User: What surface of toxin YoeB does this 94-residue minibinder cover?

Target: MNPNNTLSLKFDDNAWEDYLFWQKTDKQTLKRINELIKNARRTPFEGIGKPEPLKGELAGFWSRRIDREHRLVYTVEDDTLVLAACRYHYQ

Starting binder: SIEEELRERLRELILERIREAIEEYRGRNPRAARVLEEILEYVEAGEKLPPELKREVSSVVAEDVELDYLFDYVEVFVEGVSVRNLESLIEALR

The predicted pose of the binder on its target:
Amino acid sequence: MNPNNTLSLKFDDNAWEDYLFWQKTDKQTLKRINELIKNARRTPFEGIGKPEPLKGELAGFWSRRIDREHRLVYTVEDDTLVLAACRYHYQ
Amino acid sequence: SIEEELRERLRELILERIREAIEEYRGRNPRAARVLEEILEYVEAGEKLPPELKREVSSVVAEDVELDYLFDYVEVFVEGVSVRNLESLIEALR
């Protein structure tokens, strides 16, 4: 367990490529994503971005709103927040 | 209590952001400034936003991402915040 009750952070390959895209192209969106990640690491199922559980093939994952077009998609495994995507909209 | 102190600290941070936004938007989007003024009362009281006010919020944030982010924090605060989330939101707004 992390000190201060904060989950460890892991990017899967797709989420890392999404993150790098934002780092190169839109610092404001990257700042929002960082705020969502910080909050989700402490309170994965409540907080900013209107967190909601996903259904169907993505059951077990959660989604937070980055903006109208984009979502942060993640799950919790053990003491780790696992990021699956931070670009586009899974609907 | 510590929880009450954290809740008051979070409320003050959000109120500060709302007041700054009111001043910024008063000239360039008076409708948004009026909505922010109404929301100020609910944040001060820690009370949920009524449905009609939520619809006005949806209208004004549709074209303004910075207001969208601000109202995200407002809504979380007024809907009820766990102690762990209080600390997290304070850190995010610092």

Advisor: It covers a target helix bearing Q28, R32, E35, N39 and R42, and the following loop, where I48 sits between charged E46 and K50. The binder mainly uses its fourth and fifth helices. All structures and binding outcomes here are computed, not measured.

User: Could Y to R at position 69, N to V at position 85 and E to D at position 91 give the binder a tighter hold?

Advisor: No, the predicted hold stays similar. Binder R69 keeps contact with target R32 and adds a salt bridge to E35, while binder D91 pairs with target R42. Valine gives up hydrogen bonds to target N39 and T43. Gains and losses may cancel. The parent sequence, meaning the best design so far, stays unchanged.

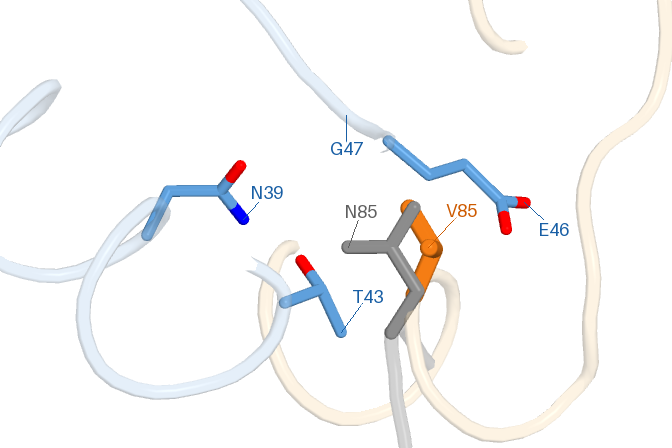
N to V at position 85, with the old side chain gray, the new one orange, and target N39, T43, E46 and G47 blue. Dashes in these pictures mark polar contacts in a single prediction; the description keeps to bonds found in a majority of the models.

User: Give a verdict on N to T at position 85: tighter, looser, or same binding?

Advisor: About the same, by prediction. This fifth-helix residue trades hydrogen bonds with target N39 and T43 for bonding with E46, which may compensate. Binder Y73 also loses its hydrogen bond to target E35.

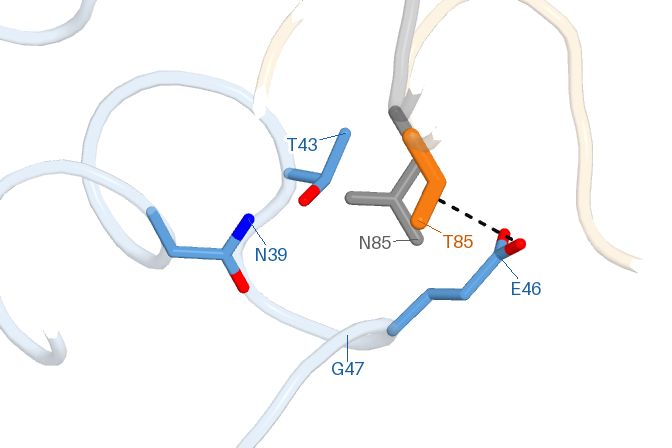
N to T at position 85, beside target N39, T43 and E46.

User: Would D to V at position 72 disrupt binding?

Advisor: Yes, predicted binding is severely disrupted. From the fourth helix, binder D72 forms a salt bridge with target R32, rests against I48 and hydrogen-bonds to the G49 backbone. Valine can make neither polar interaction, which probably explains why the candidate has no reliable placement on the target.

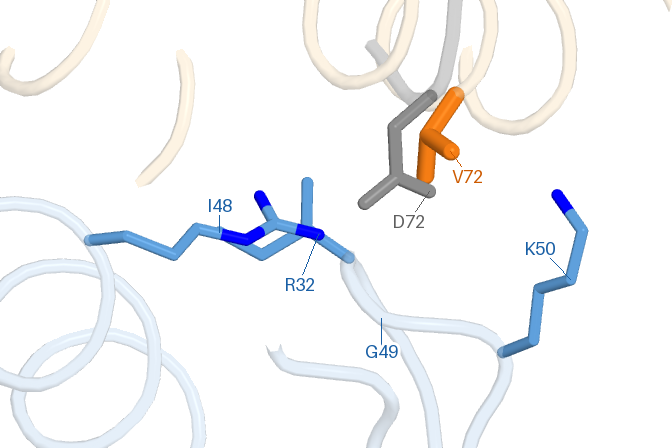
D to V at position 72, overlaid on the parent's pose near target R32, I48 and G49.

User: Imagine the parent sequence with only E to Q at position 75. How would its affinity compare?

Advisor: Predicted affinity is roughly unchanged. The fourth-helix glutamate pairs with target K50, whereas neutral glutamine finds no lasting partner. That salt bridge therefore seems dispensable.

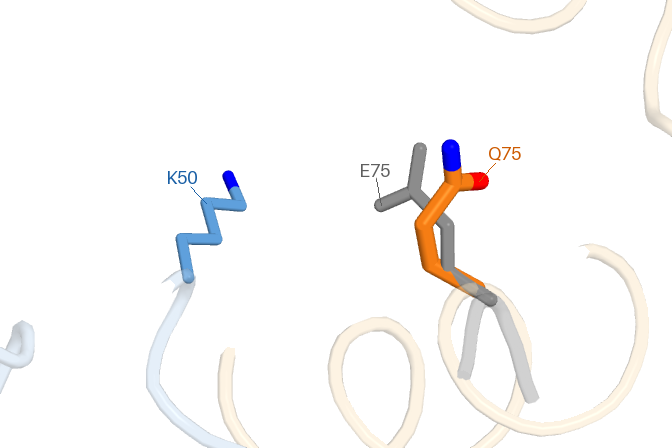
E to Q at position 75, with target K50.

User: What's the binding outcome of Y to E at position 73, R to D at position 84 and E to A at position 91?

Advisor: A large predicted reduction, with no dependable bound arrangement. In the parent, Y73 hydrogen-bonds to target E35 and lies against I48, binder R84 meets target N5, and binder E91 hardly reaches the surface. Replacing an aromatic ring with an acid near target E35 is a plausible cause, but the changes aren't separated.

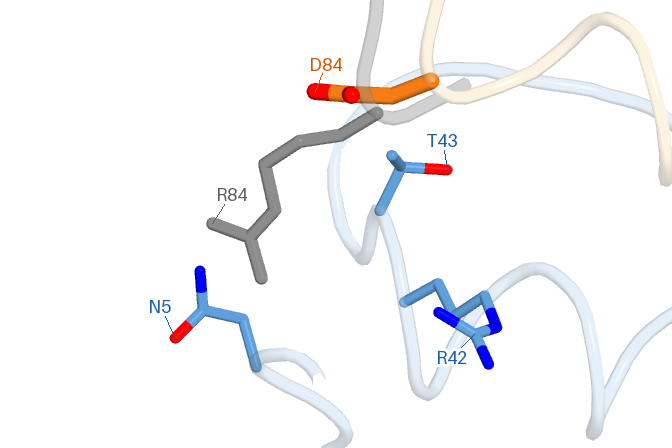
R to D at position 84, with target N5, R42 and T43.

User: Could D to I at position 68, Y to R at position 69 and A to I at position 92 tighten the hold?

Advisor: Yes, the predicted hold is much tighter, and this candidate becomes the parent sequence. On the fourth helix, position 68 exchanges a salt bridge with target R65 for packing against D67, and binder R69 adds a salt bridge to target E35, despite nearby positive K31. On the fifth, alanine only grazes target E35, while the larger isoleucine lies across E35, K38 and N39. Binder V65 also settles against target Q28 and R32. Broader packing may explain the gain, though no single change can take the credit.

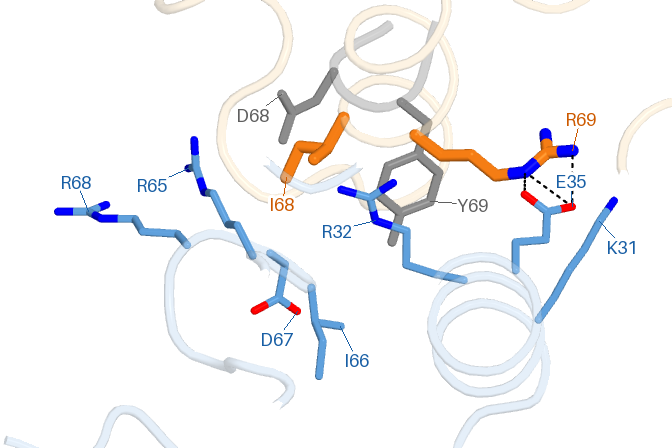
Y to R at position 69 and D to I at position 68, with target K31, R32, E35, R65 and D67.

User: Tighter, looser, or the same for E to D at position 66, S to Q at position 82 and E to R at position 87?

Advisor: Far looser in the prediction, with no trustworthy docking. The parent's E66 touches target Q28, its loop residue S82 hydrogen-bonds to target E46, and its E87 pairs with target R42. Charge reversal beside that arginine could be costly, as could the altered reach of the other side chains.

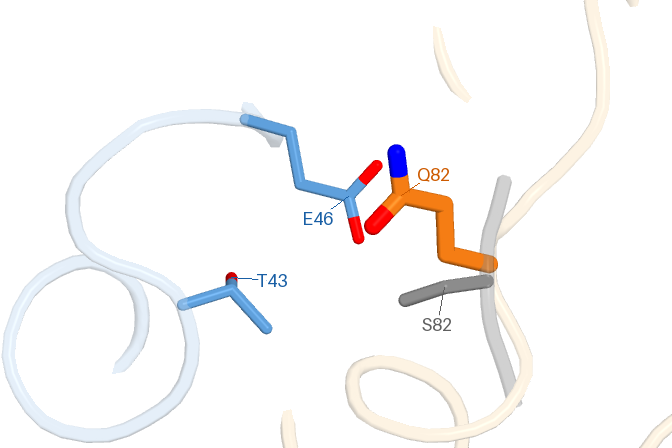
S to Q at position 82, overlaid on the parent's pose near target T43 and E46.

User: Would V to D at position 65 disrupt binding?

Advisor: Yes, modelled binding weakens. This fourth-helix residue leaves target Q28 and R32 and gains a salt bridge and backbone hydrogen bond with target R68, but sits close to acidic D67. Lost packing and charge repulsion appear to outweigh the new bonds.

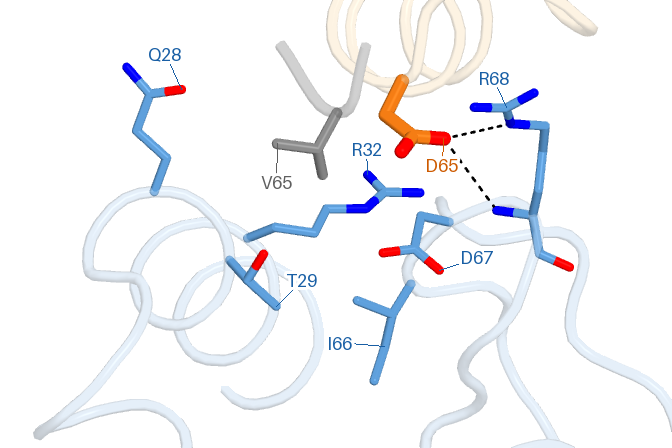
V to D at position 65, with target Q28, R32, D67 and R68.

User: Imagine E to R at position 63, R to E at position 84 and L to K at position 89. How would affinity compare?

Advisor: Expected affinity is far below the parent's, and the bound position is uncertain. In the parent, loop residue E63 pairs with target R68, binder R84 bonds to the backbones of target N5 and R42, and binder L89 covers target I48. Arginine facing arginine, or lysine on a hydrophobic patch, might be responsible.

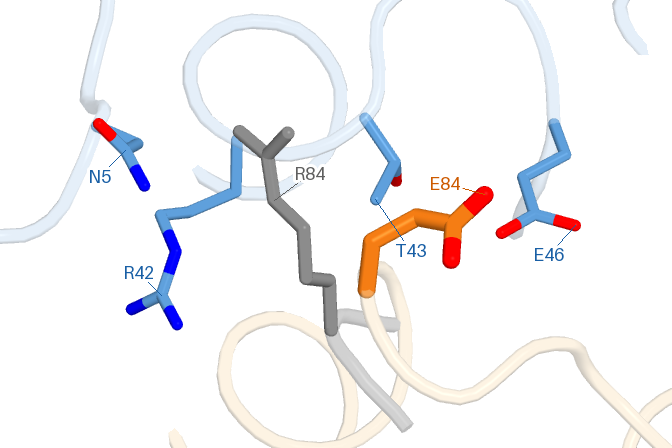
R to E at position 84, overlaid on the parent's pose near target N5, R42 and T43.

User: What's the outcome of R to W at position 69, D to E at position 72 and N to R at position 85?

Advisor: A steep reduction in predicted binding, without a credible complex. The original residues make salt bridges to target E35 and R32 and hydrogen bonds to G49, N39 and T43. Every replacement is larger, so crowding could spoil those interactions, though the culprit is unresolved.

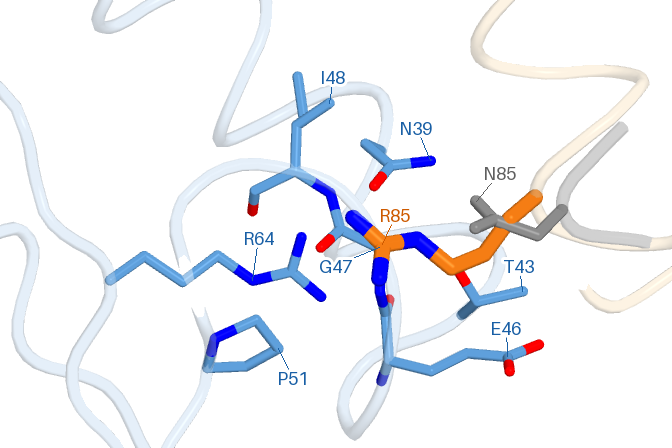
N to R at position 85, overlaid on the parent's pose near target N39, T43 and E46.

User: Could V to Y at position 65, I to E at position 68 and Y to V at position 73 give a tighter hold?

Advisor: No, the computed hold is much looser, and the new contacts can't be assigned. Tyrosine may be too bulky where binder V65 meets target Q28 and R32, and valine cannot reproduce binder Y73's hydrogen bond to target E35. Glutamate also replaces a nonpolar contact with target D67, at unknown cost.

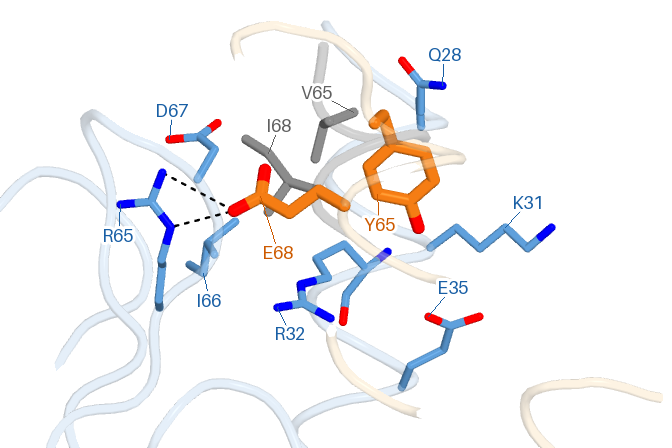
V to Y at position 65 and I to E at position 68, with target Q28, R32, R65 and D67.

User: What's your verdict on V to Y at position 65, D to K at position 72 and R to E at position 84: tighter, looser, or the same?

Advisor: Much looser, by prediction, with no settled binding geometry. Lysine puts positive charge where binder D72 pairs with target R32, a likely problem given the earlier valine result there. Disturbed contacts near target Q28 and N5 could contribute too.

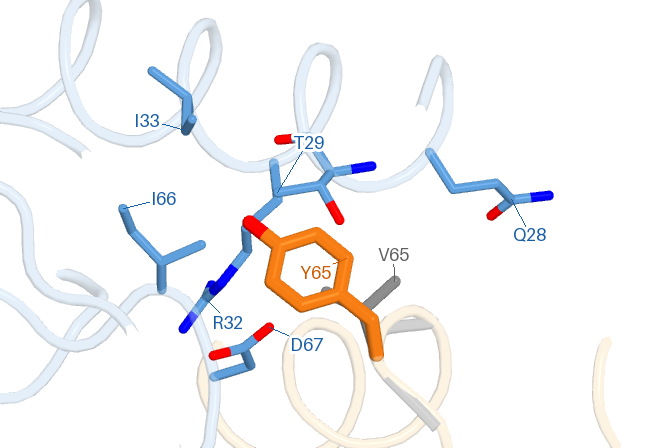
V to Y at position 65, overlaid on the parent's pose near target Q28, T29 and R32.

User: Would I to Y at position 68, R to E at position 69 and R to E at position 84 disrupt binding?

Advisor: No, predicted binding looks undisturbed. Tyrosine extends the contact with target D67 to R65 and I66. Binder position 69 switches its salt bridge from target E35 to K31, so either charge finds a partner and a repelling neighbour. Binder E84 trades backbone hydrogen bonds for a salt bridge to target R42. This suggests that E84 alone doesn't explain the earlier losses.

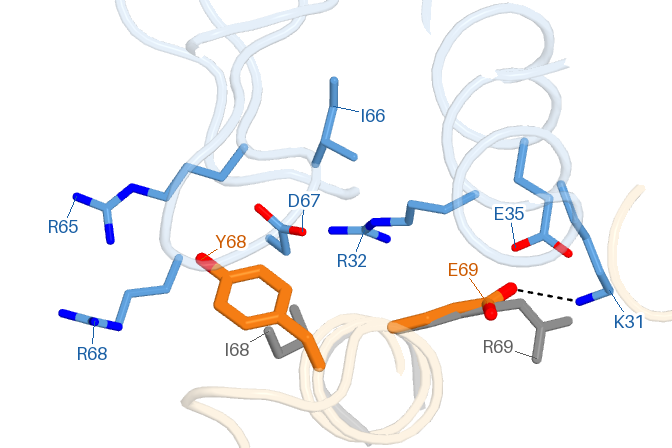
I to Y at position 68 and R to E at position 69, with target K31, E35, R65, I66 and D67.

User: Imagine I to E at position 68, R to P at position 84 and E to D at position 91. How would affinity compare?

Advisor: Modelled affinity is comparable. Binder E68 still touches target D67 and adds a salt bridge to R65, while the acid at position 91 shifts from target R42 to K38. Proline only brushes the target, implying that binder R84's bonds are expendable.

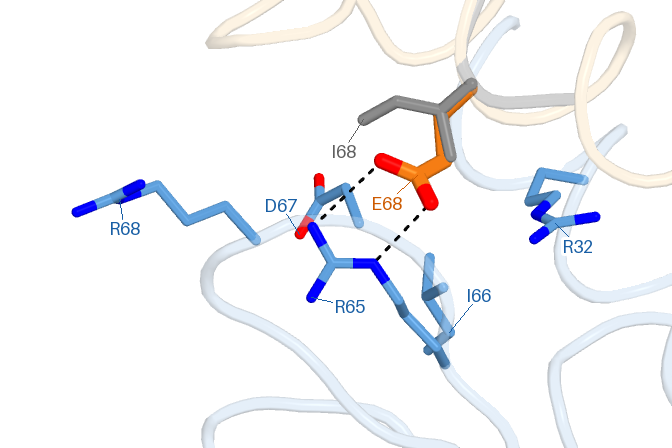
I to E at position 68, with target R32, R65 and D67.

User: What's the binding outcome of S to E at position 58?

Advisor: No meaningful shift is predicted. This third-helix serine has no stable target contact, whereas glutamate forms salt bridges with target K50 and R65, and its backbone bonds to R68. The cost of taking charged groups out of water may offset their attraction.

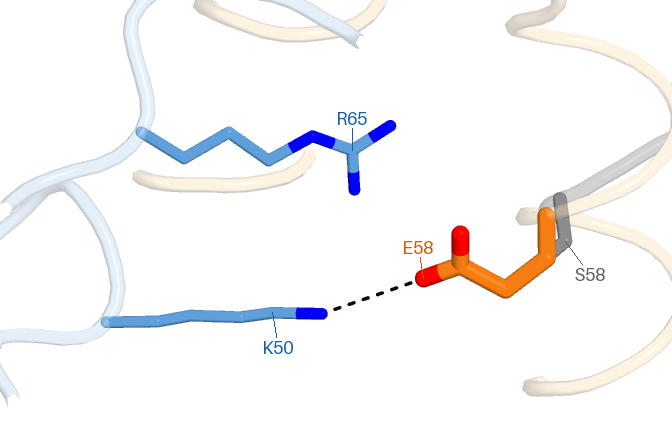
S to E at position 58, with target K50 and R65.

User: Could L to V at position 89 tighten the hold?

Advisor: No, the predicted hold is looser. Leucine reaches from the fifth helix to target I48, while valine scarcely gets there, and binder D72 loses packing against target R32. Both side chains are hydrophobic, so length appears to matter.

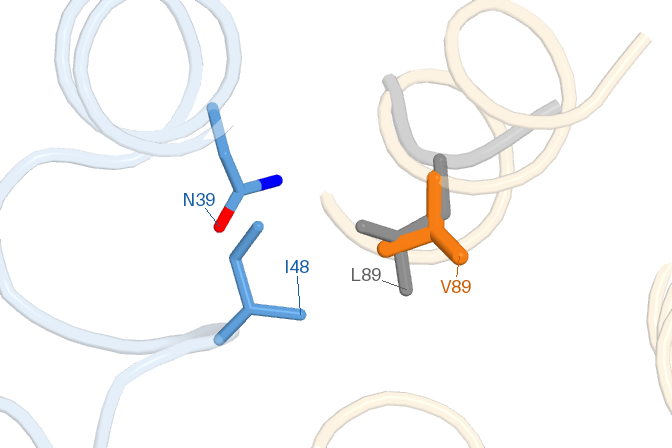
L to V at position 89, with target N39 and I48.

User: Give a verdict on V to E at position 76: tighter, looser, or the same?

Advisor: Looser, as modelled. This fourth-helix position still touches target I48 and adds G47, but a charge probably suits that nonpolar spot poorly. Binder R69 and D72 also lose packing against target R32, as does binder N85 against target E46.

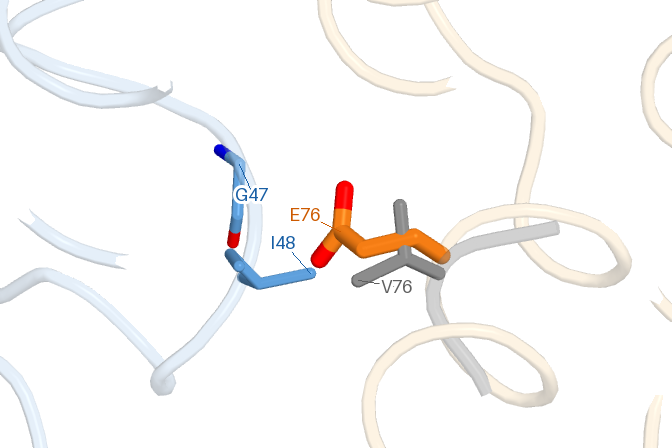
V to E at position 76, with target G47 and I48.

User: Would N to V at position 85, by itself, disrupt binding?

Advisor: No, it enhances predicted binding, and the change is carried forward. Valine forfeits hydrogen bonds to target N39 and T43 but keeps packing against T43 and E46 and adds G47. The backbone of binder S82 now bonds to target E46, and binder L89 reaches target N39. A snugger fit may outweigh the lost bonds. The first candidate includes this change without a gain, so its benefit may depend on the surrounding sequence.

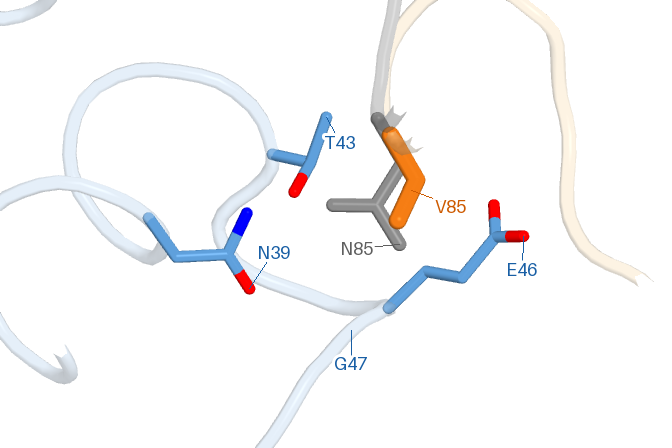
N to V at position 85, with target N39, T43, E46 and G47.

User: Which design is best overall?

Advisor: The best is this sequence: SIEEELRERLRELILERIREAIEEYRGRNPRAARVLEEILEYVEAGEKLPPELKREVSSVVAEDVELIRLFDYVEVFVEGVSVRVLESLIEILR

It carries D to I at position 68, Y to R at position 69, N to V at position 85 and A to I at position 92. Its interface is confidently modelled, and its predicted binding is far better than the starting binder's.

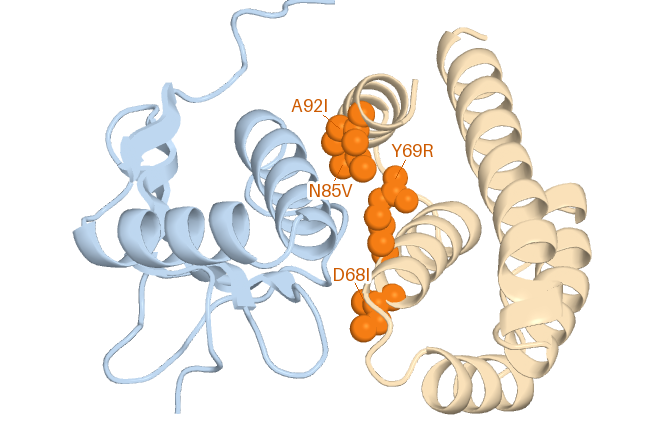
The final complex, with the target pale blue, the binder pale orange and side chains that differ from the start as orange spheres.

User: What does this target want from a binder?

Advisor: The predictions favor hydrophobic cover around target I48, supplied by binder V76, the long L89 and the ring of Y73. Beside that patch, they favor aspartate at binder position 72, linking target R32 to the G49 backbone. Valine suits binder position 65, against target Q28 and R32, and position 85, against the target loop. Binder I68, R69 and I92 help as a group, although positions 68 and 69 accept quite different side chains in combination. Binder Y73, S82 and E87 look worth keeping for their polar contacts, but that evidence comes only from combined changes.

The predictions argue against removing the binder's acid at 72, shortening its leucine at 89, or putting acids at 65 or 76. Adding salt bridges at 58 or removing the one at 75 matters little, so they favor well-fitted packing around the central aspartate over extra charge pairs at the edge.